Shaping a minibinder against an M48 peptidase

The surface this binder covers is a patchwork of helices, loops and a short strand, where hydrophobic side chains sit among charged ones. It belongs to a peptidase M48 domain-containing protein from Desulfobacterales. All structures and outcomes here come from computed models, assessed where the two proteins meet, and none is measured.

The target sequence is MFMDIEKLRFGYESRLFDILEAQLGQSLCQGAVQAQNMLQTWKRNLLGNAVCVTAELLPEVHRQYQLCLNMLGANLNGDLFVQQGMEYNAGVFAYQNKFDVLINSSLLNNFTPDEWRFVFGHELGHVIFGHSRFSVREILANMPDVSADTADMLFRWSRAAEVSADRIGLLCCGKLTDAVIALFKTASGLSGIDADRVLASFRRQYESLETQLREAGTDGSAWVRTHPMMPIRFKALELAALDIVSLRHNPSGFSWKGFRLIDDQIARILESLDLMSFLKVS

The 69-residue binder starts as MRSKEEAFREAQEVIREAYERGVNFDPYLYYFREGGKNYVAFVVKFPDSGEVRYFIASDDDLVDLARRR

Backbone model:
Amino acid sequence: MFMDIEKLRFGYESRLFDILEAQLGQSLCQGAVQAQNMLQTWKRNLLGNAVCVTAELLPEVHRQYQLCLNMLGANLNGDLFVQQGMEYNAGVFAYQNKFDVLINSSLLNNFTPDEWRFVFGHELGHVIFGHSRFSVREILANMPDVSADTADMLFRWSRAAEVSADRIGLLCCGKLTDAVIALFKTASGLSGIDADRVLASFRRQYESLETQLREAGTDGSAWVRTHPMMPIRFKALELAALDIVSLRHNPSGFSWKGFRLIDDQIARILESLDLMSFLKVS
Amino acid sequence: MRSKEEAFREAQEVIREAYERGVNFDPYLYYFREGGKNYVAFVVKFPDSGEVRYFIASDDDLVDLARRR
């Protein structure tokens, strides 16, 4: 079953990616030997310090991961690893067409299979959209010529990249409520909470944040991490949810025209946050 | 007060040292407004030790709007 997954990529994220590629691409190409060493290093570390998920060892986890890979494309061939960890956290190591996904054991123990698929889809979204091209940590550590303005754009891109990845997460899990529960658990470290209460809470929190940001645009503060604030991620998912669920049900009949309008709305939300954060508009 | 570029360079030096030593670090960038002035903070958090380093600069590209609470 073929879906045009690339069209799910958040347009604002794609625009920022292209600007960063123009600014950084040549310098990153000079590190090809270093990138190859990183590929060998992460796989050795995973094989030595984590547990590879297989059909024989953790069959249900393996099956849910394979469902995500099959939905997203036949050319996705990365292993899933589990490490001991108390935080509800996951990540991906990726370069070119190779990748491995790493999750903490607490996540597997405290998330449902539908919520696992959101997490898997989120990490696979980073693979599909080539987000390993820009490692914020490595660029900031290893590129002395990067300007503060380019670093700022890198952080902006990183926040937008989470929106792109979350869309793949929702596609894989299939329901907004499961996606929102996964976000809630990741943000809070809590479990066992009612989905409708979480949805109501995130809506209220987003409205409060929006009000605070409007007022802060003159005399307040907005603290922004490399990942978008959780209410913003929730809002971006909520706005796109009907379209992503519709795409999953009927890929051949899906209209991309309406989806692009949602992209523009989400871009304005993120651009407004970014503008308030650095206040560069006259 | 130091410039945005100077604050970034100080943060970058801390990041480079952590990266070379294999120390886990999480970099952040925050903007905030206080006392009618705009600021940028480059922040490096070290999750293993709990240490947080802040590198703050004035971001004076915008009209300063005075407000009191």
């Amino acid at each position: 079953m073929f879906m045009d997954i690339e069209k799910l990529r958040f347009g604002y994220e794609s625009r920022l990616f292209d600007i960063l590629e123009a600014q950084l691409g040549q310098s990153l190409c000079q590190g090809a030997v270093q990138a190859q060493n990183m590929l060998q290093t992460w796989k050795r570390n995973l094989l030595g310090n984590a547990v590879c998920v297989t059909a024989e060892l953790l069959p249900e986890v393996h099956r849910q991961y394979q469902l995500c890979l099959n939905m997203l494309g036949a050319n996705l061939n990365g292993d899933l690893f589990v490490q001991q960890g108390m935080e509800y956290n996951a990540g991906v190591f990726a370069y070119q067409n190779k990748f491995d996904v790493l999750i903490n054991s607490s996540l597997l123990n405290n998330f449902t299979p539908d919520e696992w698929r959101f997490v898997f889809g989120h990490e696979l979204g980073h693979v599909i959209f080539g987000h390993s091209r820009f490692s914020v940590r490595e660029i900031l550590a290893n590129m002395p010529d990067v300007s503060a303005d380019t670093a700022d754009m890198l952080f902006r891109w990183s926040r937008a990249a989470e929106v792109s990845a979350d869309r793949i997460g929702l596609l894989c899990c299939g329901k907004l409520t499961d996606a929102v529960i996964a976000l809630f658990k990741t943000a809070s470290g809590l479990s066992g909470i009612d989905a409708d209460r979480v949805l109501a809470s995130f809506r209220r929190q987003y409205e409060s944040l929006e009000t605070q940001l409007r007022e802060a645009g003159t005399d307040g503060s907005a603290w922004v991490r490399t990942h978008p604030m959780m209410p913003i991620r929730f809002k971006a998912l909520e706005l796109a949810a009907l379209d992503i669920v519709s795409l999953r049900h009927n890929p051949s009949g899906f209209s991309w025209k309406g989806f692009r309008l949602i992209d523009d709305q989400i871009a304005r939300i993120l651009e407004s946050l970014d503008l308030m954060s650095f206040l560069k508009v006259s | 007060m130091r410039s945005k570029e100077e604050a970034f360079r100080e943060a970058q030096e801390v990041i480079r040292e952590a990266y070379e030593r294999g120390v886990n670090f999480d970099p952040y960038l925050y903007y905030f407004r206080e006392g009618g002035k705009n600021y940028v903070a480059f922040v490096v958090k070290f999750p293993d030790s709990g240490e947080v380093r802040y590198f703050i600069a004035s971001d004076d590209d915008l009209v300063d709007l005075a407000r009191r609470r």

The binder's first helix lies along the target from Glu138 to Asp152, its first strand runs beside the target's Trp223, and its second helix reaches Phe278 and Leu279. Each step makes one swap in the parent, the best design so far. Swaps are always in the binder, and residues numbered above 69 are always the target's.

What does Tyr30Glu do in the first strand? Predicted affinity is essentially unchanged. The tyrosine rests against Trp223, Val224 and Arg225, while glutamate keeps only Arg225 and forms a salt bridge with it. The charge pairing seems to offset the lost packing, and the parent stays.

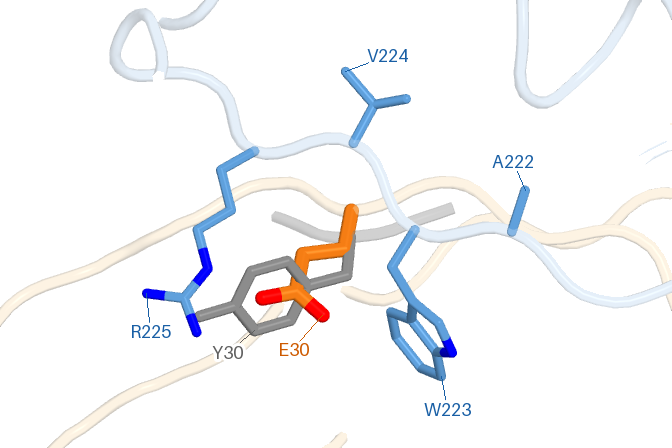
Tyr30Glu beside the target's Trp223, Val224 and Arg225, with the old side chain in gray, the new one in orange and target residues in blue. In every panel, a dashed line is a polar contact in that particular model; the description keeps to bonds found in a majority of the models.

How does Phe8Trp fare in the first helix? The calculation disfavors it. Phenylalanine nestles among Leu140, Val146, Ser147, Ala148 and Ala151. Tryptophan keeps most of these but trades packing on Val146 for a hydrogen bond to its backbone, and the binder's Lys4 loses its salt bridge to Asp152. The larger ring may crowd this site.

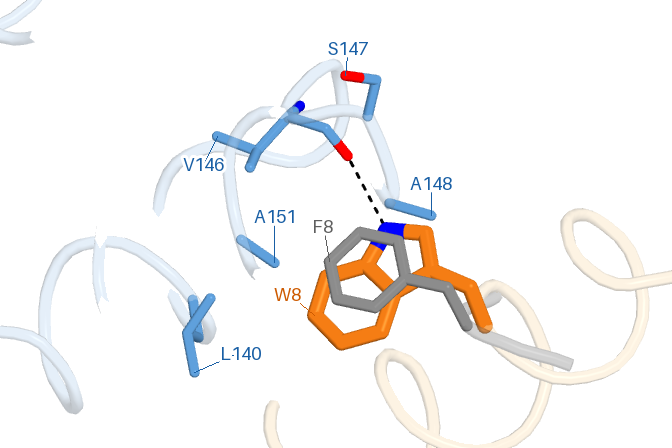
Phe8Trp with the target's Leu140, Val146, Ala148 and Ala151.

What about Lys4Phe, a turn earlier in that helix? This design is predicted to bind more tightly and becomes the parent. Lysine touches Ala148 and forms salt bridges with Asp149 and Asp152. Phenylalanine gives up the bridges but lies against Ala148, Asp149 and Leu275, and the binder's Tyr31 also reaches Leu275. Burying hydrophobic surface is plausibly worth more here than charge pairs that compete with water.

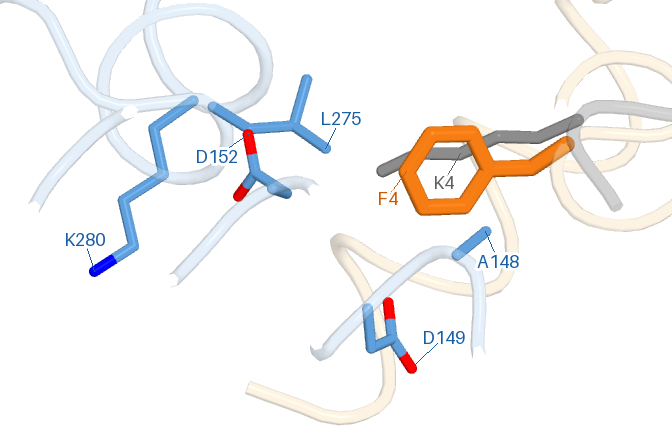
Lys4Phe with the target's Ala148, Asp149, Asp152 and Leu275.

How does the second helix respond to Ala66Val? Predicted affinity decreases. Alanine sits against Leu279, whereas valine meets Leu275, and the binder's Phe4 loses both Leu275 and Asp149. The branched side chain may be disturbing the fit around that ring.

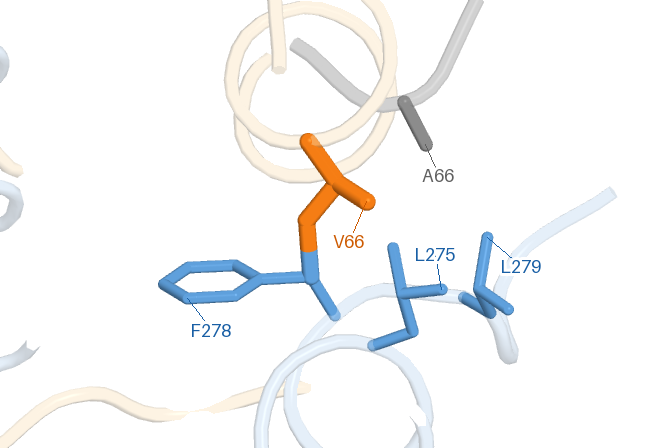
Ala66Val near the target's Leu275, Phe278 and Leu279, with the old binder laid onto the new pose.

Does Val63Leu, in the same helix, make a difference? By the score, the two designs are about level. Neither side chain makes a lasting contact with the target, which probably explains the indifference. Valine stays.

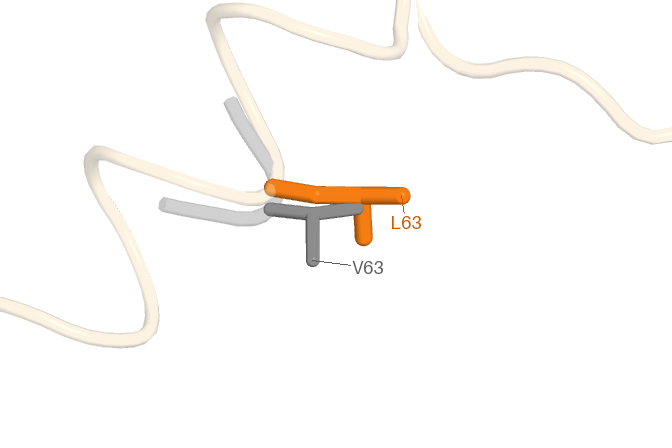
Val63Leu, with no target residue close enough to draw.

What happens with Phe25Arg, in the loop before the first strand? The design is predicted to bind far more weakly. Phenylalanine leans on Arg137, while arginine forms a salt bridge with Glu87 instead, and the binder's Phe4 comes away from Asp149 and Leu275. A positive charge likely makes a poor neighbor for Arg137, and the effects appear to spread across the interface.

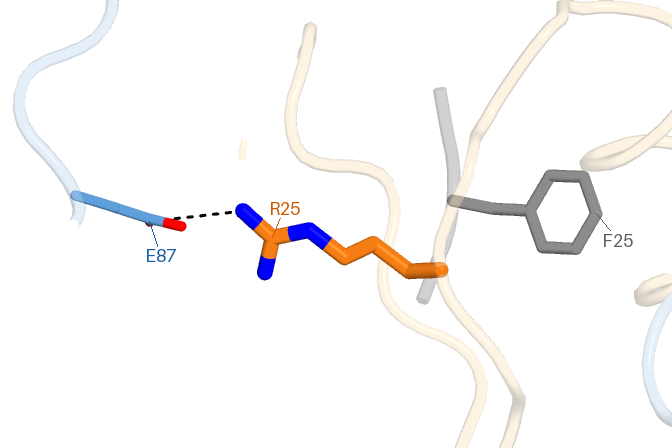
Phe25Arg and the target's Glu87, with the old binder laid onto the new pose.

Where does Arg33Val, in the first strand, leave the design? It is inferior by the score. Arginine reaches Phe278, Val281 and Ser282 and hydrogen bonds to the Phe278 backbone. Valine, short and nonpolar, touches only Lys280, and the binder's Phe4 and Tyr31 both lose Leu275. Fresh contacts from the second helix apparently cannot compensate.

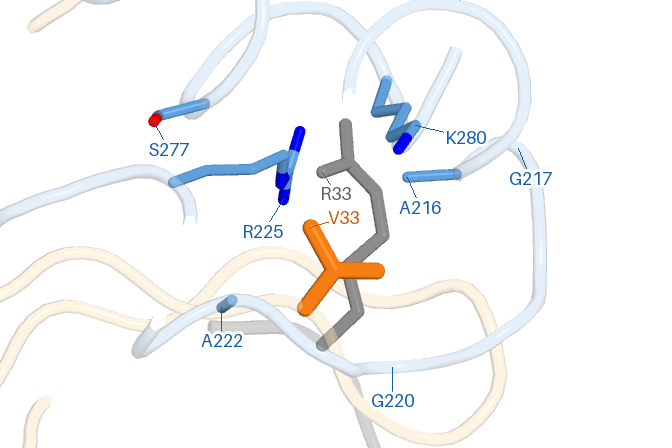
Arg33Val with the target's Ala216, Gly220, Ala222 and Lys280.

How does Tyr30Glu behave in a parent that carries Phe4? Predicted affinity increases, and Glu30 is carried forward. In this parent, tyrosine touches Trp223 and Arg225 and hydrogen bonds to the latter. Glutamate keeps both neighbors, with a salt bridge to Arg225 and a hydrogen bond to Trp223, while the binder's Arg33 gains bonds to the backbone of Ala216 and Ala222. The salt bridge also formed when this swap was neutral, so the benefit probably depends on the surrounding fit, including holding on to Trp223.

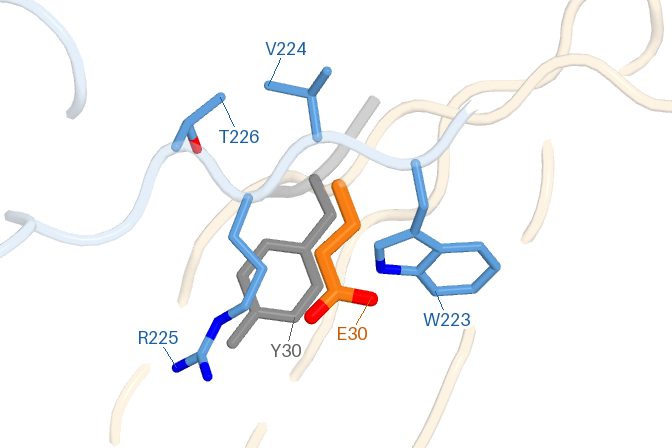
Tyr30Glu with the target's Trp223, Val224, Arg225 and Thr226.

What comes of Asp59Tyr in the second helix? The calculation strongly disfavors it. Aspartate has no stable partner on the target, and tyrosine adds a hydrogen bond to Asp152 and packing against Phe278. Yet the binder's Phe4 loses Leu275, and Tyr31 loses Asp274 and its bond to the Leu275 backbone. The new ring seems to gain its contacts at the expense of more valuable ones.

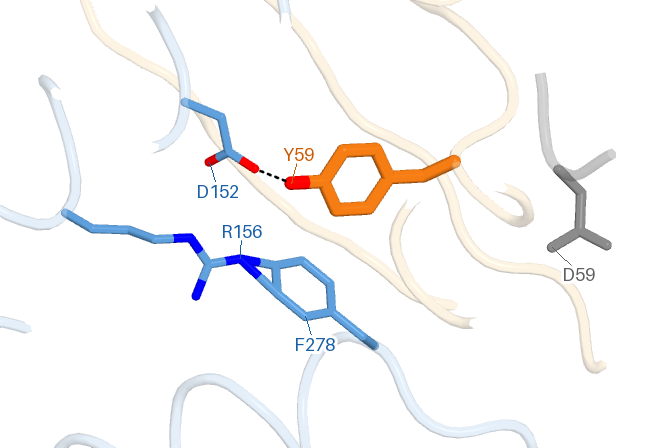
Asp59Tyr near the target's Asp152, Arg156 and Phe278, with the old binder laid onto the new pose.

And Tyr28Asp, in the first strand? Predicted affinity hardly moves. Packing against His227 gives way to a salt bridge with Arg159, which looks like an even exchange. The parent keeps its tyrosine.

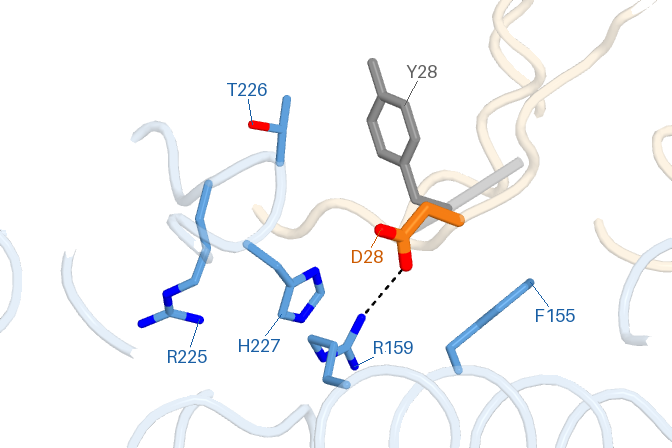
Tyr28Asp with the target's Arg159 and His227.

How does the first helix take Glu5Trp? The result is predicted to bind more weakly. Glutamate hydrogen bonds to the backbone of Ala148, while tryptophan packs and hydrogen bonds with Asp145. The binder's Phe8 loses Ser147 and Ala148, and Phe4 loses Leu275, suggesting that the glutamate helps seat this helix.

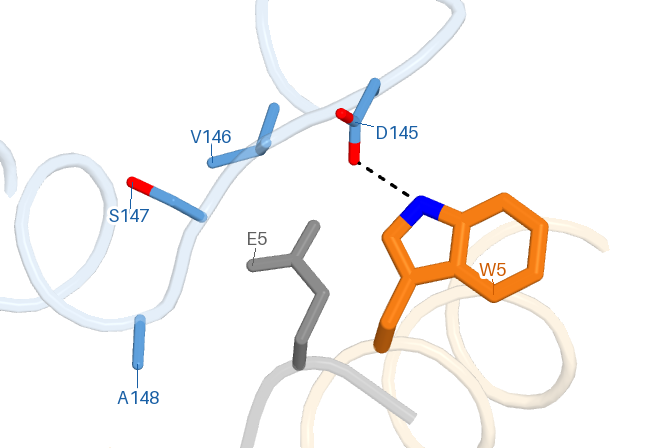
Glu5Trp beside the target's Asp145 through Ala148.

What is the effect of Tyr31His in the first strand? It is disfavored by the calculation. Tyrosine pairs backbone to backbone with Val224, packs against Val224, Thr226, Asp274, Leu275 and Phe278, and hydrogen bonds to the Leu275 backbone. Histidine keeps only Phe278, adding packing and a hydrogen bond at Leu273. The smaller ring seems unable to span the target's strand and the neighboring helical region.

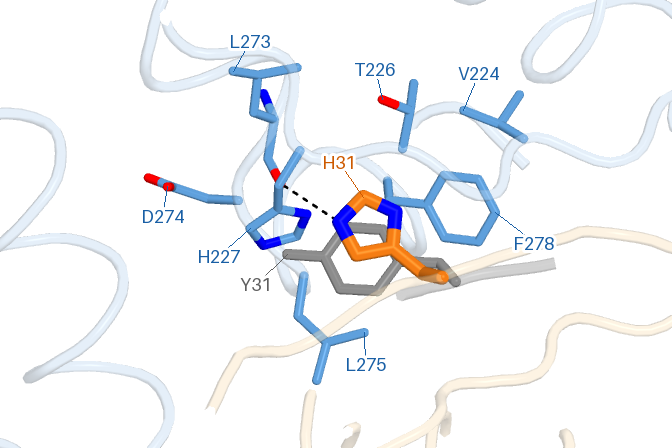
Tyr31His with the target's Val224, Leu273, Leu275 and Phe278.

Does Asn38Tyr change things in the second strand? The score finds little to choose between them. Both residues lie against Phe278 and Leu279, and a hydrogen bond to Ser282 is replaced by one to the Val281 backbone. The binder's Arg33 sheds some contacts while its Asp26 gains a salt bridge to Arg137, perhaps balancing out. Asparagine stays.

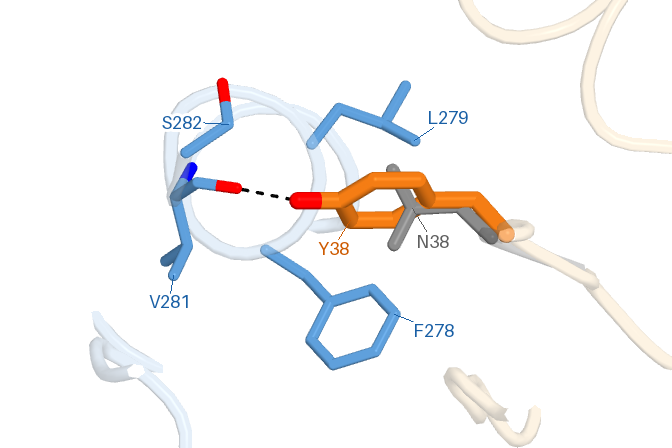
Asn38Tyr with the target's Phe278, Leu279, Val281 and Ser282.

What does Phe8Val do to the first helix? Predicted affinity falls. Valine retains Val146, Ala148 and Ala151 but loses Leu140 and Ser147, and the binder's Arg9 gives up its bonds to the backbone of Pro144 and Val146. With both a larger and a smaller replacement disfavored, phenylalanine appears well matched to this site.

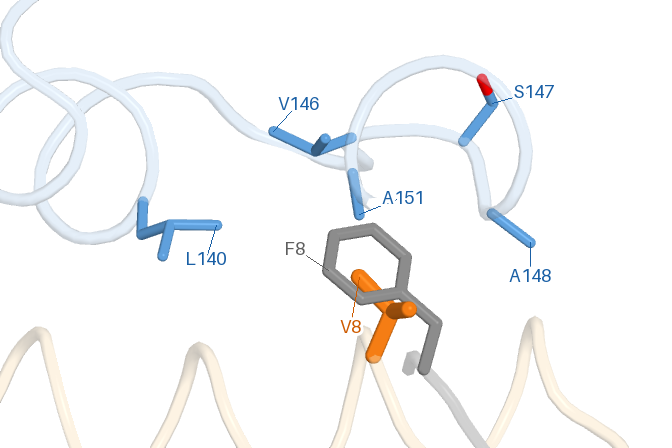
Phe8Val with the target's Leu140, Val146, Ala148 and Ala151.

How does Tyr19Thr fare, farther along that helix? It is inferior to the parent by the score. Tyrosine covers Glu138, Ala141 and Asn142, whereas threonine reaches only Ala141, likely leaving too little surface buried.

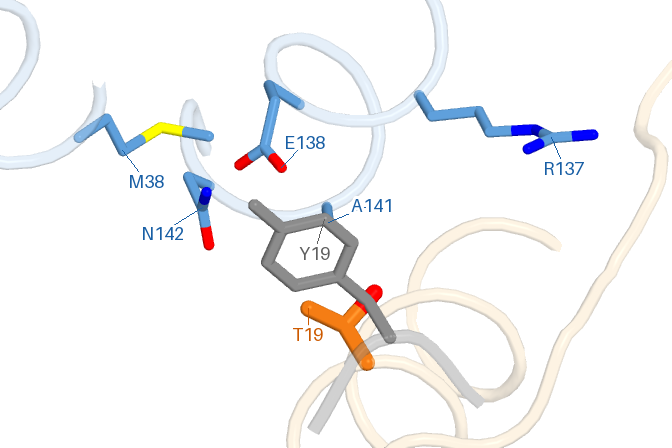
Tyr19Thr with the target's Glu138, Ala141 and Asn142.

The best design overall carries Lys4Phe and Tyr30Glu. It is predicted to bind far more tightly than the starting design, with a confidently modelled interface.

Its sequence is MRSFEEAFREAQEVIREAYERGVNFDPYLEYFREGGKNYVAFVVKFPDSGEVRYFIASDDDLVDLARRR

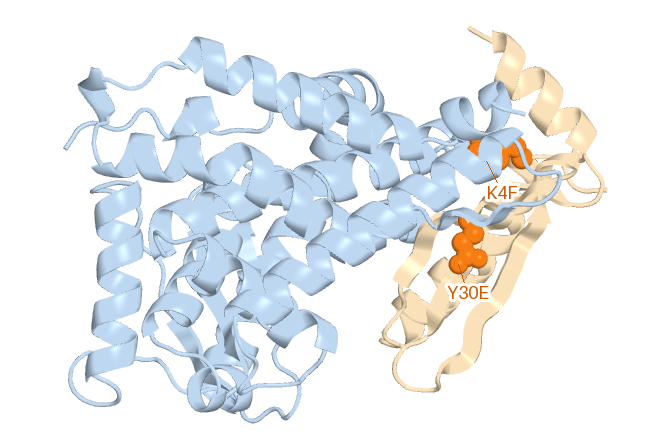
The final complex, with the target in pale blue, the binder in pale orange and the side chains that differ from the start as orange spheres.

So what does this target want? Along the binder's first helix, the predictions favor aromatic rings: Phe4 between the target's Ala148 and Leu275, Phe8 against Leu140 and Ala151, and Tyr19 over Ala141 and Asn142. Glu5 supports them with a hydrogen bond to the target's backbone. In the loop, Phe25 is preferred to a positive charge beside Arg137.

Along the first strand, the predictions favor Tyr31 reaching from Val224 to Leu275, a long polar Arg33 bonding to the target's backbone, and, with Phe4 present, an acidic Glu30 facing Trp223 and Arg225. Binder positions 28, 38 and 63 tolerate the alternatives tried.

The calculations argue against resizing Phe8, shortening the side chains at 19, 31 and 33, or adding bulk at 5, 59 and 66. Many disfavored swaps make new contacts of their own while pulling Phe4 off the target's Leu275, so any new contact is best weighed against what it costs elsewhere.